# Designing a minibinder for the copper chaperone CopZ

How does a small protein grip a surface where acidic side chains lie beside alanines, exposed backbone, a histidine and a cysteine? It must complement the charges, cover the nonpolar spots and replace the hydrogen bonds that polar groups make with water. This site on the bacterial copper chaperone CopZ poses that problem to a helical minibinder of 93 residues.

Target sequence: MTTKTLNVQGMSCSHCVQAIERALKGIAGVSAVHVDLAKGTVTVTYDEASVGEAQLKEAIEEAGYDVV

Starting binder: SNLDALRQAIRRKPAPSDLRDLERARDAYVAMQRRYSRDSSARRMAGNMIWLVGILIELQKPGEGEREIRALLAQADRIMRRLERRIAELANQ

Co-folded model of the target and the binder:
């Protein structure tokens, strides 16, 4: 298990938190997701043998948010 | 532009029968997504469509506040821009 913090633009309210959580928790190997609206960050704990960072980024972007 | 027309369609309050049509469309895009290879442009576009239809479904729910509606519209706009980019990429192949 590893933990990564991503900087994400476009998050403005609780709907955005729910969307990001749904997008990432749908990925097998993701065990925890924390969204910090004030900082614009998403912290993900995941099994890096099953999931790559690029897959996390793509899921967030597919949902309509930008990873910087 | 087409984005403005789509934004207007998203902001409309659709009839109750539209919800069932939206749910069927979402299920159809999910089924379509399974037919395409991983990392293909078509699979990514199906994923974008699943999210867009989900936003339309959320906009049907009563009690949405102004902030939530604005966030949903902004999310939809970003997804539509991604779709337009993918369509343009396919047109240039």

All structures and binding outcomes here are computed predictions, not laboratory measurements. Each trial edits the best design so far and is compared with it. Residues belong to the binder unless marked as the target's.

## The faces of helices 3 and 4

Problem 1. Arg44 in helix 3 forms a salt bridge with target Glu58. In helix 4, Arg67 touches target Cys13, and Ile79 covers target Ala63 and Gly64. What do p.Arg44Asn, p.Arg67Phe and p.Ile79Tyr do?

Solution. They are predicted to destabilize the complex greatly, leaving no reliable binding geometry. Lost charge or crowding by the rings could be responsible.

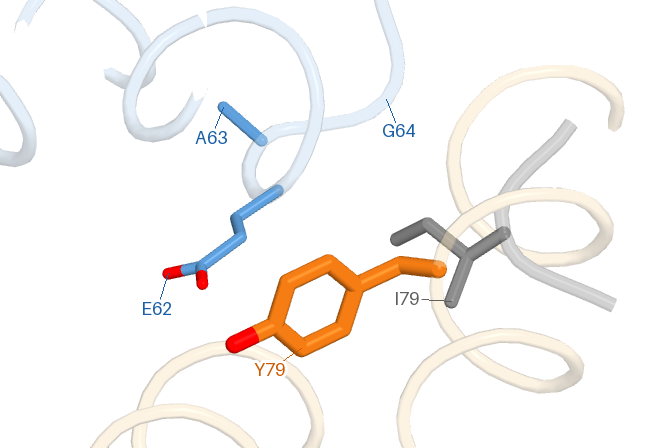
Edit p.Ile79Tyr by target Glu62, Ala63 and Gly64, with the old side chain gray, the new orange and target residues blue. Here and below, any dashes link polar atoms that lie close in one sampled model; the text counts only contacts that most of the models share.

Problem 2. Gln75 hydrogen-bonds to the target's His15, Tyr65 and Ala63 backbone. What follows from p.Gln75Met, with p.Pro14Glu, p.Arg38Gly and p.Leu52Val at positions lacking steady target contact?

Solution. Destabilization is predicted. Met75 rests against target His15, Ala19 and Tyr65, and helix 3 rearranges its contacts. Losing glutamine's hydrogen bonds may contribute.

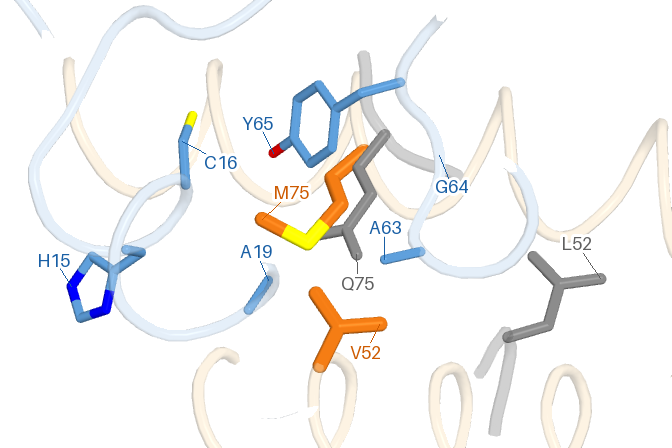
Edits p.Gln75Met and p.Leu52Val with target His15, Ala19, Ala63 and Tyr65.

Problem 3. Trp51 in helix 3 lies against target Ala19, Ala23, Glu62 and Ala63. What if p.Trp51Lys joins p.Arg44His and p.Gln75Leu, at the salt bridge and hydrogen bonds just described?

Solution. The complex is predicted to be far less stable, with no dependable placement. Lysine probably cannot replace the broad ring, though the other edits may also matter.

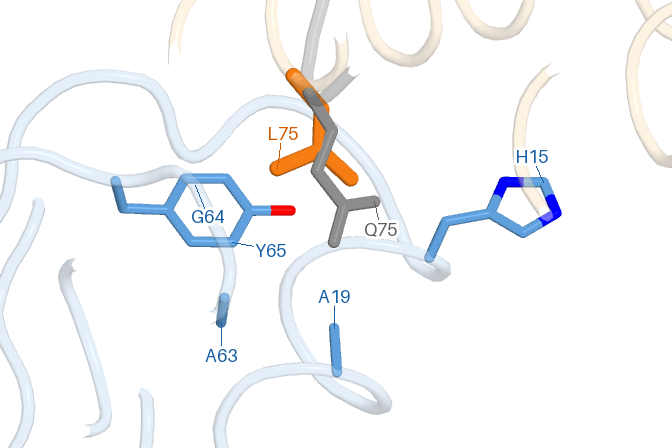
Edit p.Gln75Leu with target His15, Ala63 and Tyr65.

Problem 4. Leu72 touches target His15, and Arg82 pairs with target Glu61 and Asp66. How does the design respond to p.Arg67Lys, p.Leu72Met, p.Gln75Phe and p.Arg82Glu, all on helix 4's contact face?

Solution. Strong destabilization is predicted, and the binder's position becomes uncertain. Glu82 plausibly repels the acidic patch, while the Phe75 ring cannot replace glutamine's hydrogen bonds.

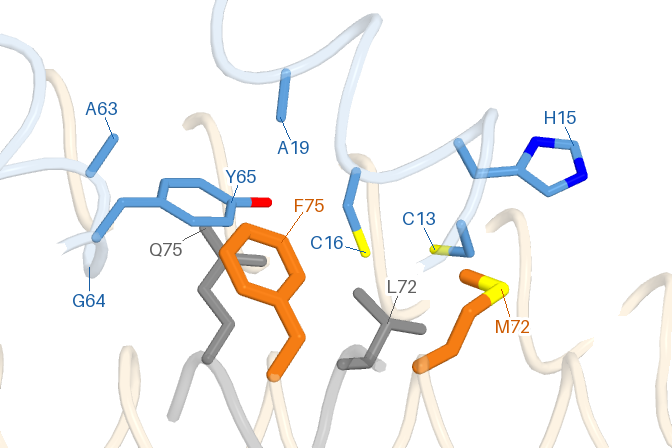
Edits p.Gln75Phe and p.Leu72Met with target Cys13, His15 and Tyr65.

Problem 5. Suppose p.Trp51His changes the ring covering the target's alanines, while p.Asn2His, p.Ser37Arg and p.Ala74Glu change residues without steady target contact. What happens?

Solution. These edits are predicted to destabilize the complex severely, and no clear pose emerges. Histidine's smaller, more polar ring is the likeliest cause.

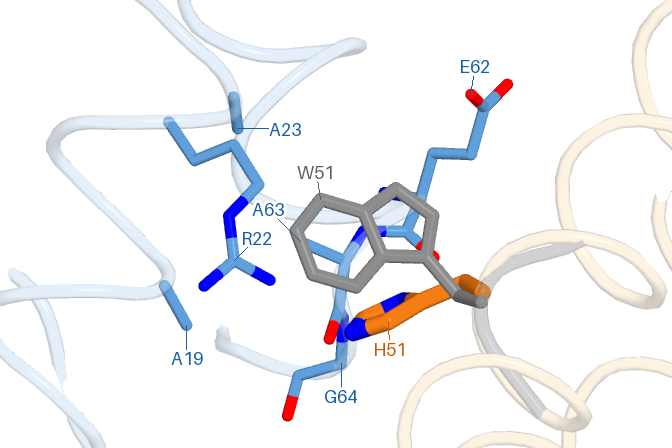
Edit p.Trp51His, overlaid on the earlier pose, with target Ala19, Ala23 and Ala63.

## The scaffold behind the interface

Problem 6. Ala5 in helix 1, loop residue Arg38 and Ile55 in helix 3 make no lasting target contact. What comes of p.Ala5Pro, p.Arg38Gly and p.Ile55Val?

Solution. They are predicted to stabilize the complex and are carried forward. Trp51 gains contact with target Arg22, while Asn48 loses its hydrogen bond to the target's Glu62 backbone. Helix 3 may settle differently, but no single edit can be credited.

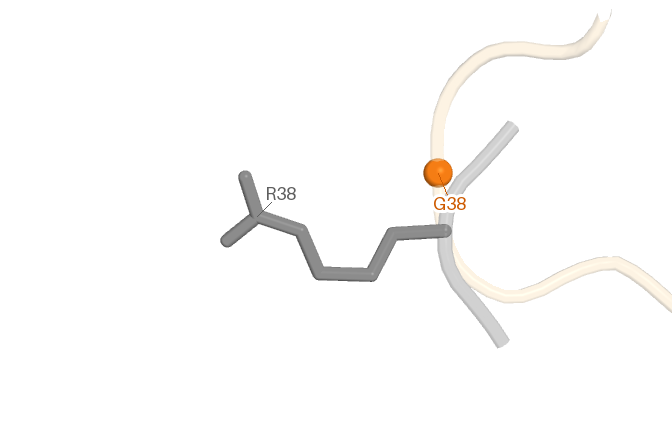
Edit p.Arg38Gly, with no target residue close enough to draw.

Problem 7. Loop residue Pro14, Tyr29 in helix 2 and Ile50 in helix 3 also lack steady target contact. What about p.Pro14Arg, p.Tyr29Phe and p.Ile50Val?

Solution. Large destabilization is predicted. Ser41, Arg44 and Met45 engage target Glu62, while Trp51 leaves target Ala23, Glu62 and Ala63. The new residues gain no target partners, so the effect is presumably indirect.

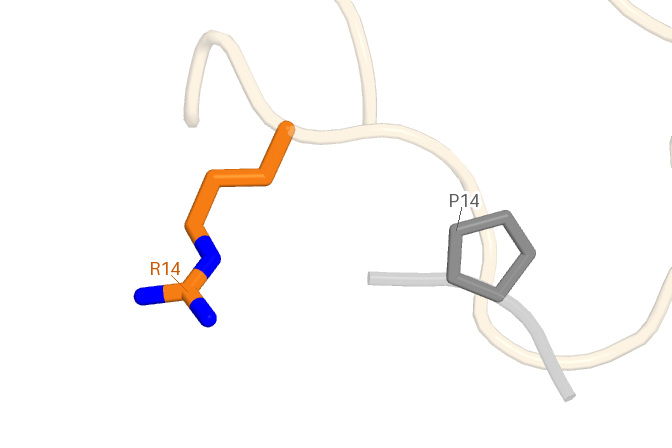
Edit p.Pro14Arg, with the old binder overlaid on the new pose and no target residue nearby.

## The acidic patch and its neighbours

Problem 8. Arg78 hydrogen-bonds to the backbone of target Gly10 and Gly64. Arg82 now pairs with target Glu58 and Glu61, and Arg86 with target Glu58. What do p.Arg78Tyr, p.Arg82Asn and p.Arg86Leu do?

Solution. They are predicted to destabilize the complex greatly, with no trustworthy pose. Helix 4 probably needs positive charge opposite these carboxylates.

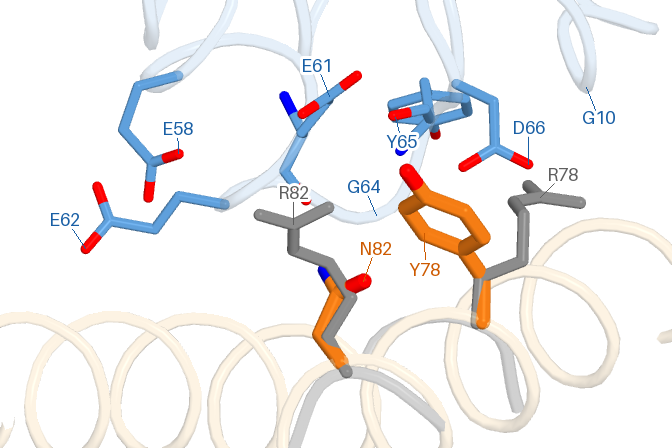
Edits p.Arg78Tyr and p.Arg82Asn, overlaid on the earlier pose, with target Gly10, Glu58, Glu61 and Gly64.

Problem 9. Trp51 covers the target's alanines and Arg22, Arg67 meets target Ser12 and Cys13, and Arg43 and Ile50 have no regular target partner. How do p.Arg43Tyr, p.Ile50Lys, p.Trp51Asp and p.Arg67Ala fare?

Solution. The prediction is severe destabilization and an unresolved interface. A small, charged aspartate likely suits the nonpolar patch poorly.

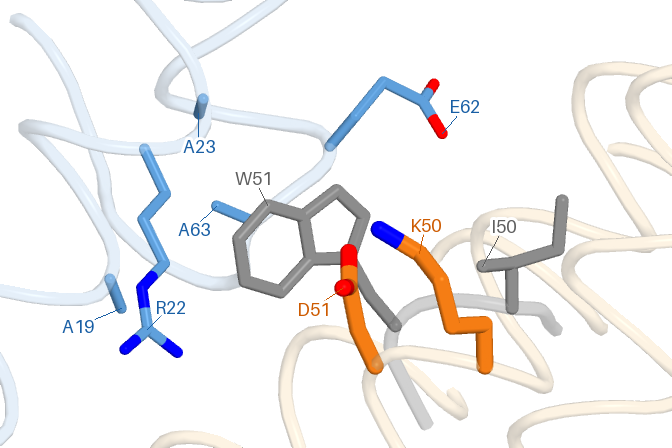
Edits p.Trp51Asp and p.Ile50Lys with target Ala19, Arg22 and Glu62.

Problem 10. Glu68 hydrogen-bonds to target Ser14, while Gln75, Ile79 and Arg82 line the target's stretch from Glu61 to Tyr65. What follows from p.Glu68Asp, p.Gln75Asp, p.Ile79Ser and p.Arg82Gln?

Solution. The complex is predicted to be strongly destabilized, with no convincing arrangement. The shorter side chains may fail to reach their partners.

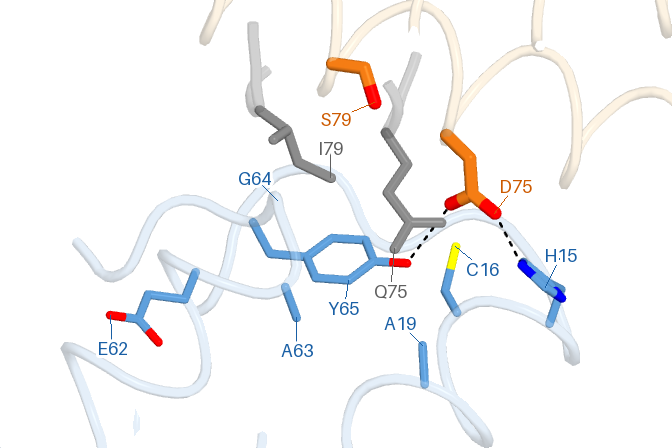
Edits p.Gln75Asp and p.Ile79Ser with target His15, Ala63, Gly64 and Tyr65.

## Around the contact helices

Problem 11. Asn2 near the N terminus, Pro62 in helix 3 and Ile87 in helix 4 have no steady target contact. What do p.Asn2Pro, p.Pro62Ala and p.Ile87Leu bring?

Solution. They are predicted to stabilize the complex and are kept. Helix 3 contacts shift just as in trials 2 and 7, so that shift cannot explain the gain. Alanine and leucine may support the helices better.

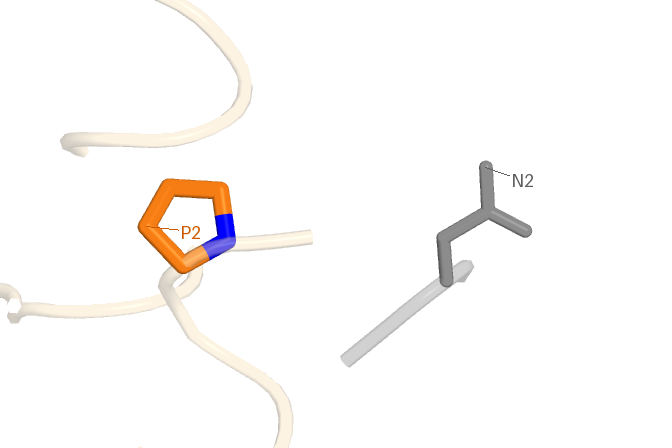
Edit p.Asn2Pro, with the old binder overlaid on the new pose and no target residue nearby.

Problem 12. What if p.Pro14Arg, p.Tyr29Phe and p.Ile50Val now come with p.Leu52Ala in helix 3, all at positions without lasting target contact?

Solution. Stabilization is predicted, and all four are carried forward. The unchanged contacts offer no explanation. Both p.Leu52Ala and the background differ from trial 7, so either could account for the reversal.

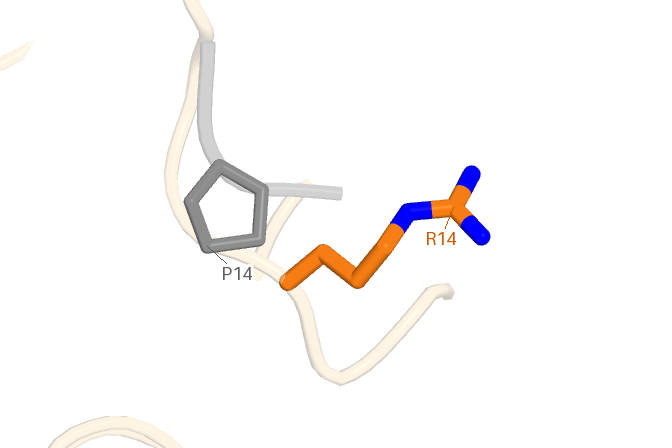
Edit p.Pro14Arg, with the previous binder laid onto the new pose and no target residue in range.

## From the glutamates to the cysteine loop

Problem 13. Met45 touches target Glu62, Gln75 hydrogen-bonds to target Ala63 and Tyr65, and Ile79 covers target Ala63 and Gly64. How do p.Met45Ser, p.Gln75Asn and p.Ile79Lys fare?

Solution. They are predicted to destabilize the complex greatly. Asn75 and Lys79 both hydrogen-bond to target backbone, but Ser45 only grazes target Glu62, and Arg44 loses target Glu58. Added hydrogen bonds apparently do not repay the lost packing and salt bridge.

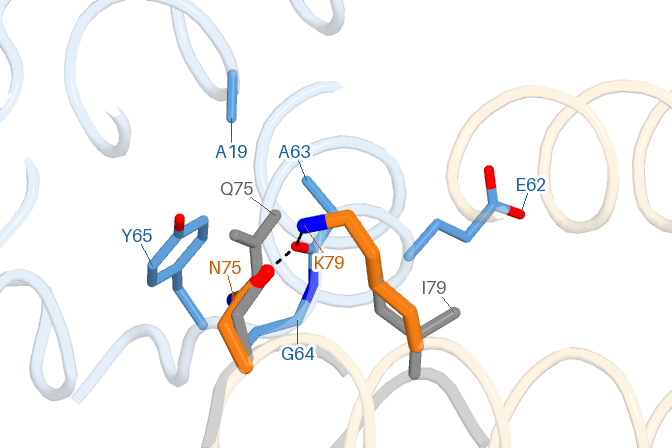
Edits p.Gln75Asn and p.Ile79Lys with target Ala63, Gly64 and Tyr65.

Problem 14. Met45 and Arg78 rest on target Glu62 and Gly64 respectively, while Gly47 and Arg67 brush target Arg22 and Ser12. What results from p.Met45Phe, p.Gly47Ala, p.Arg67Met and p.Arg78Phe?

Solution. Strong destabilization is predicted. Phe45 stays on target Glu62, and Phe78 spreads over target Glu61, Gly64, Tyr65 and Asp66, but Ser41 and Arg82 lose contacts. Nonpolar rings may be poor partners for these carboxylates.

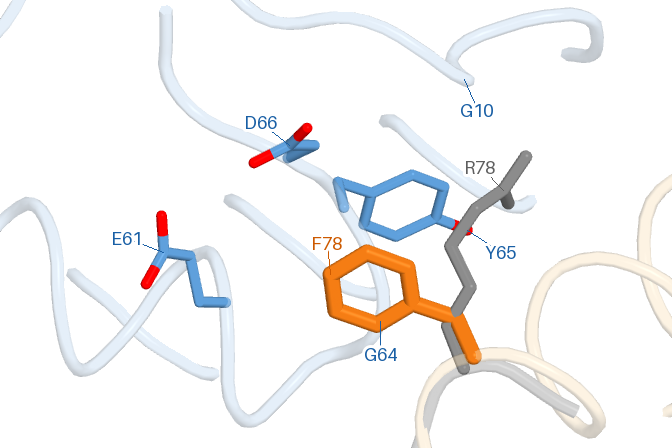
Edit p.Arg78Phe with target Glu61, Gly64, Tyr65 and Asp66.

Problem 15. Gln8 in helix 1, Gln33 in helix 2 and loop residue Gly38 lack steady target contact. What do p.Gln8Arg, p.Gln33Asn and p.Gly38Arg do?

Solution. Predicted stability is essentially unchanged, and the edits are not kept. No contacts appear. Since Arg38 returns without evident cost, glycine may be dispensable there.

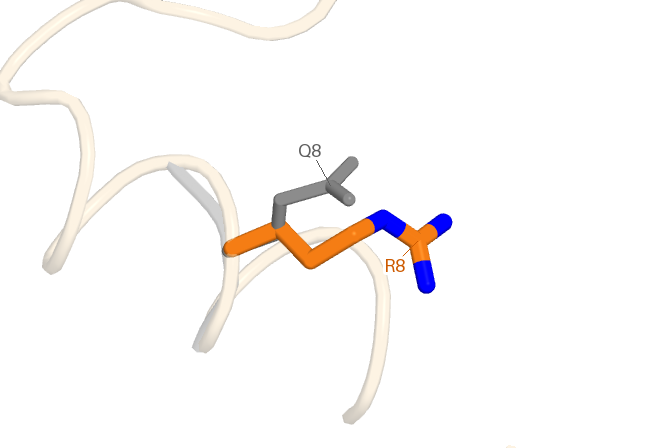
Edit p.Gln8Arg, with no target residue close enough to draw.

Problem 16. Asn48 hydrogen-bonds to the target's Arg22 and Glu62 backbone, Glu68 touches target Cys13 and His15, and Arg82 meets target Glu61. What about p.Asn48Glu, p.Glu68Tyr and p.Arg82Gln?

Solution. The set is predicted to destabilize the complex severely, leaving its geometry uncertain. Glu48 cannot donate asparagine's hydrogen bond and may repel target Glu62.

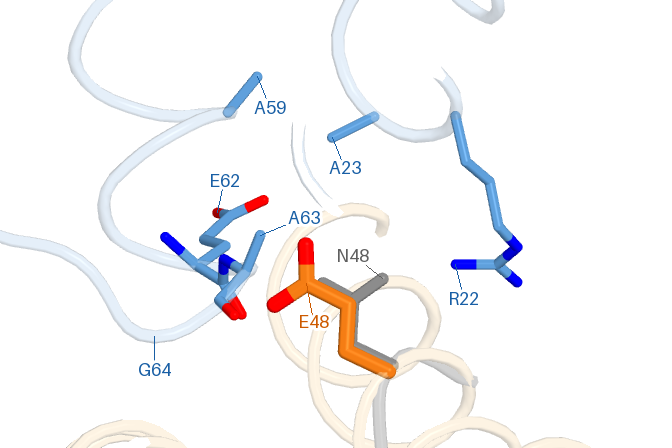
Edit p.Asn48Glu, overlaid on the earlier pose, with target Arg22, Glu62 and Ala63.

Problem 17. Trp51 now lies against target His15, Gln18, Ala19 and Arg22. Arg67 grazes target Ser12, and Gln75 bonds to target Ala63 and Tyr65. What follows from p.Trp51Arg, p.Arg67Leu and p.Gln75His?

Solution. A large destabilization is predicted. His75 preserves the hydrogen bonds, but Arg51 sits beside the like charge of target Arg22, and Arg44 and Asn48 lose contacts. Repulsion and the missing ring are plausible causes.

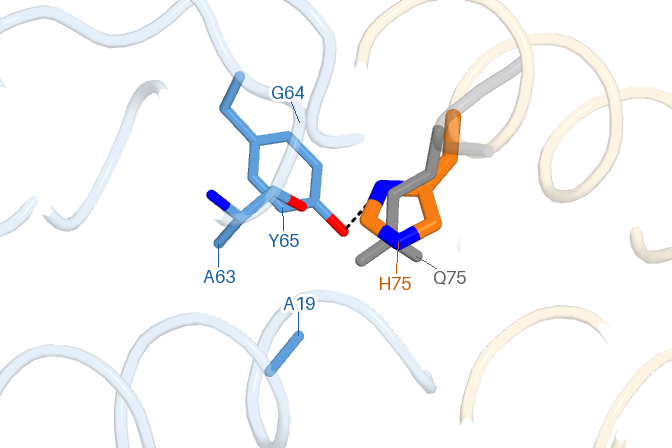
Edit p.Gln75His with target Ala63, Gly64 and Tyr65.

Problem 18. Arg44 pairs with target Glu58 and Glu62. Glu68 touches target Cys13 and His15, Ala71 target Cys13, and Arg82 target Glu61. How do p.Arg44Ala, p.Glu68Arg, p.Ala71Pro and p.Arg82Leu fare?

Solution. They are predicted to destabilize the complex. Pro71 still meets target Cys13, but Arg68 disengages, and Ala44 and Leu82 scarcely reach the target. The lost salt bridges probably contribute.

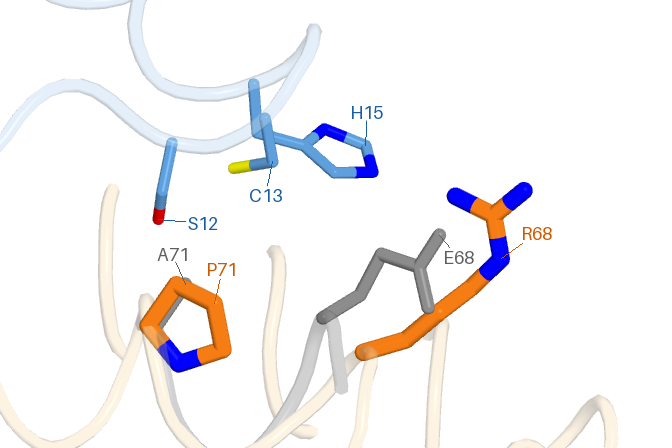
Edits p.Ala71Pro and p.Glu68Arg with target Ser12, Cys13 and His15.

## The whole interface

The best design comes from trial 12 and combines the edits of trials 6, 11 and 12. Its complex is predicted, with a confident interface, to be far more stable than the starting one.

Final binder: SPLDPLRQAIRRKRAPSDLRDLERARDAFVAMQRRYSGDSSARRMAGNMVWAVGVLIELQKAGEGEREIRALLAQADRIMRRLERRLAELANQ

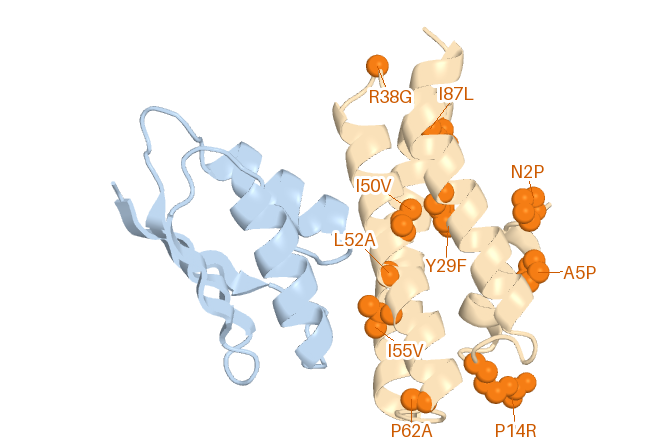
The final complex, with the target pale blue, the binder pale orange and side chains that differ from the start as orange spheres.

On helix 3, the predictions favor a broad aromatic at position 51 over target Ala19 and its neighbours, a neutral amide at 48, and arginine at 44 facing target Glu58 and Glu62, supported by Ser41 and Met45. On helix 4, they favor glutamine at 75 for hydrogen bonds to target Ala63 and Tyr65, a branched nonpolar side chain at 79, and arginines at 78 and 82. Val55, Leu59, Glu68 and Leu72 surround target His15, while Glu68 and Ala71 meet target Cys13.

They disfavor sets of edits that shrink or charge position 51, strip positive charge opposite the acidic patch, or bring acids or bulky rings against it. Because the edits come in groups, each preference is an inference. The predicted gains come from keeping the contact residues and adjusting the scaffold around them, although scaffold edits can also be costly.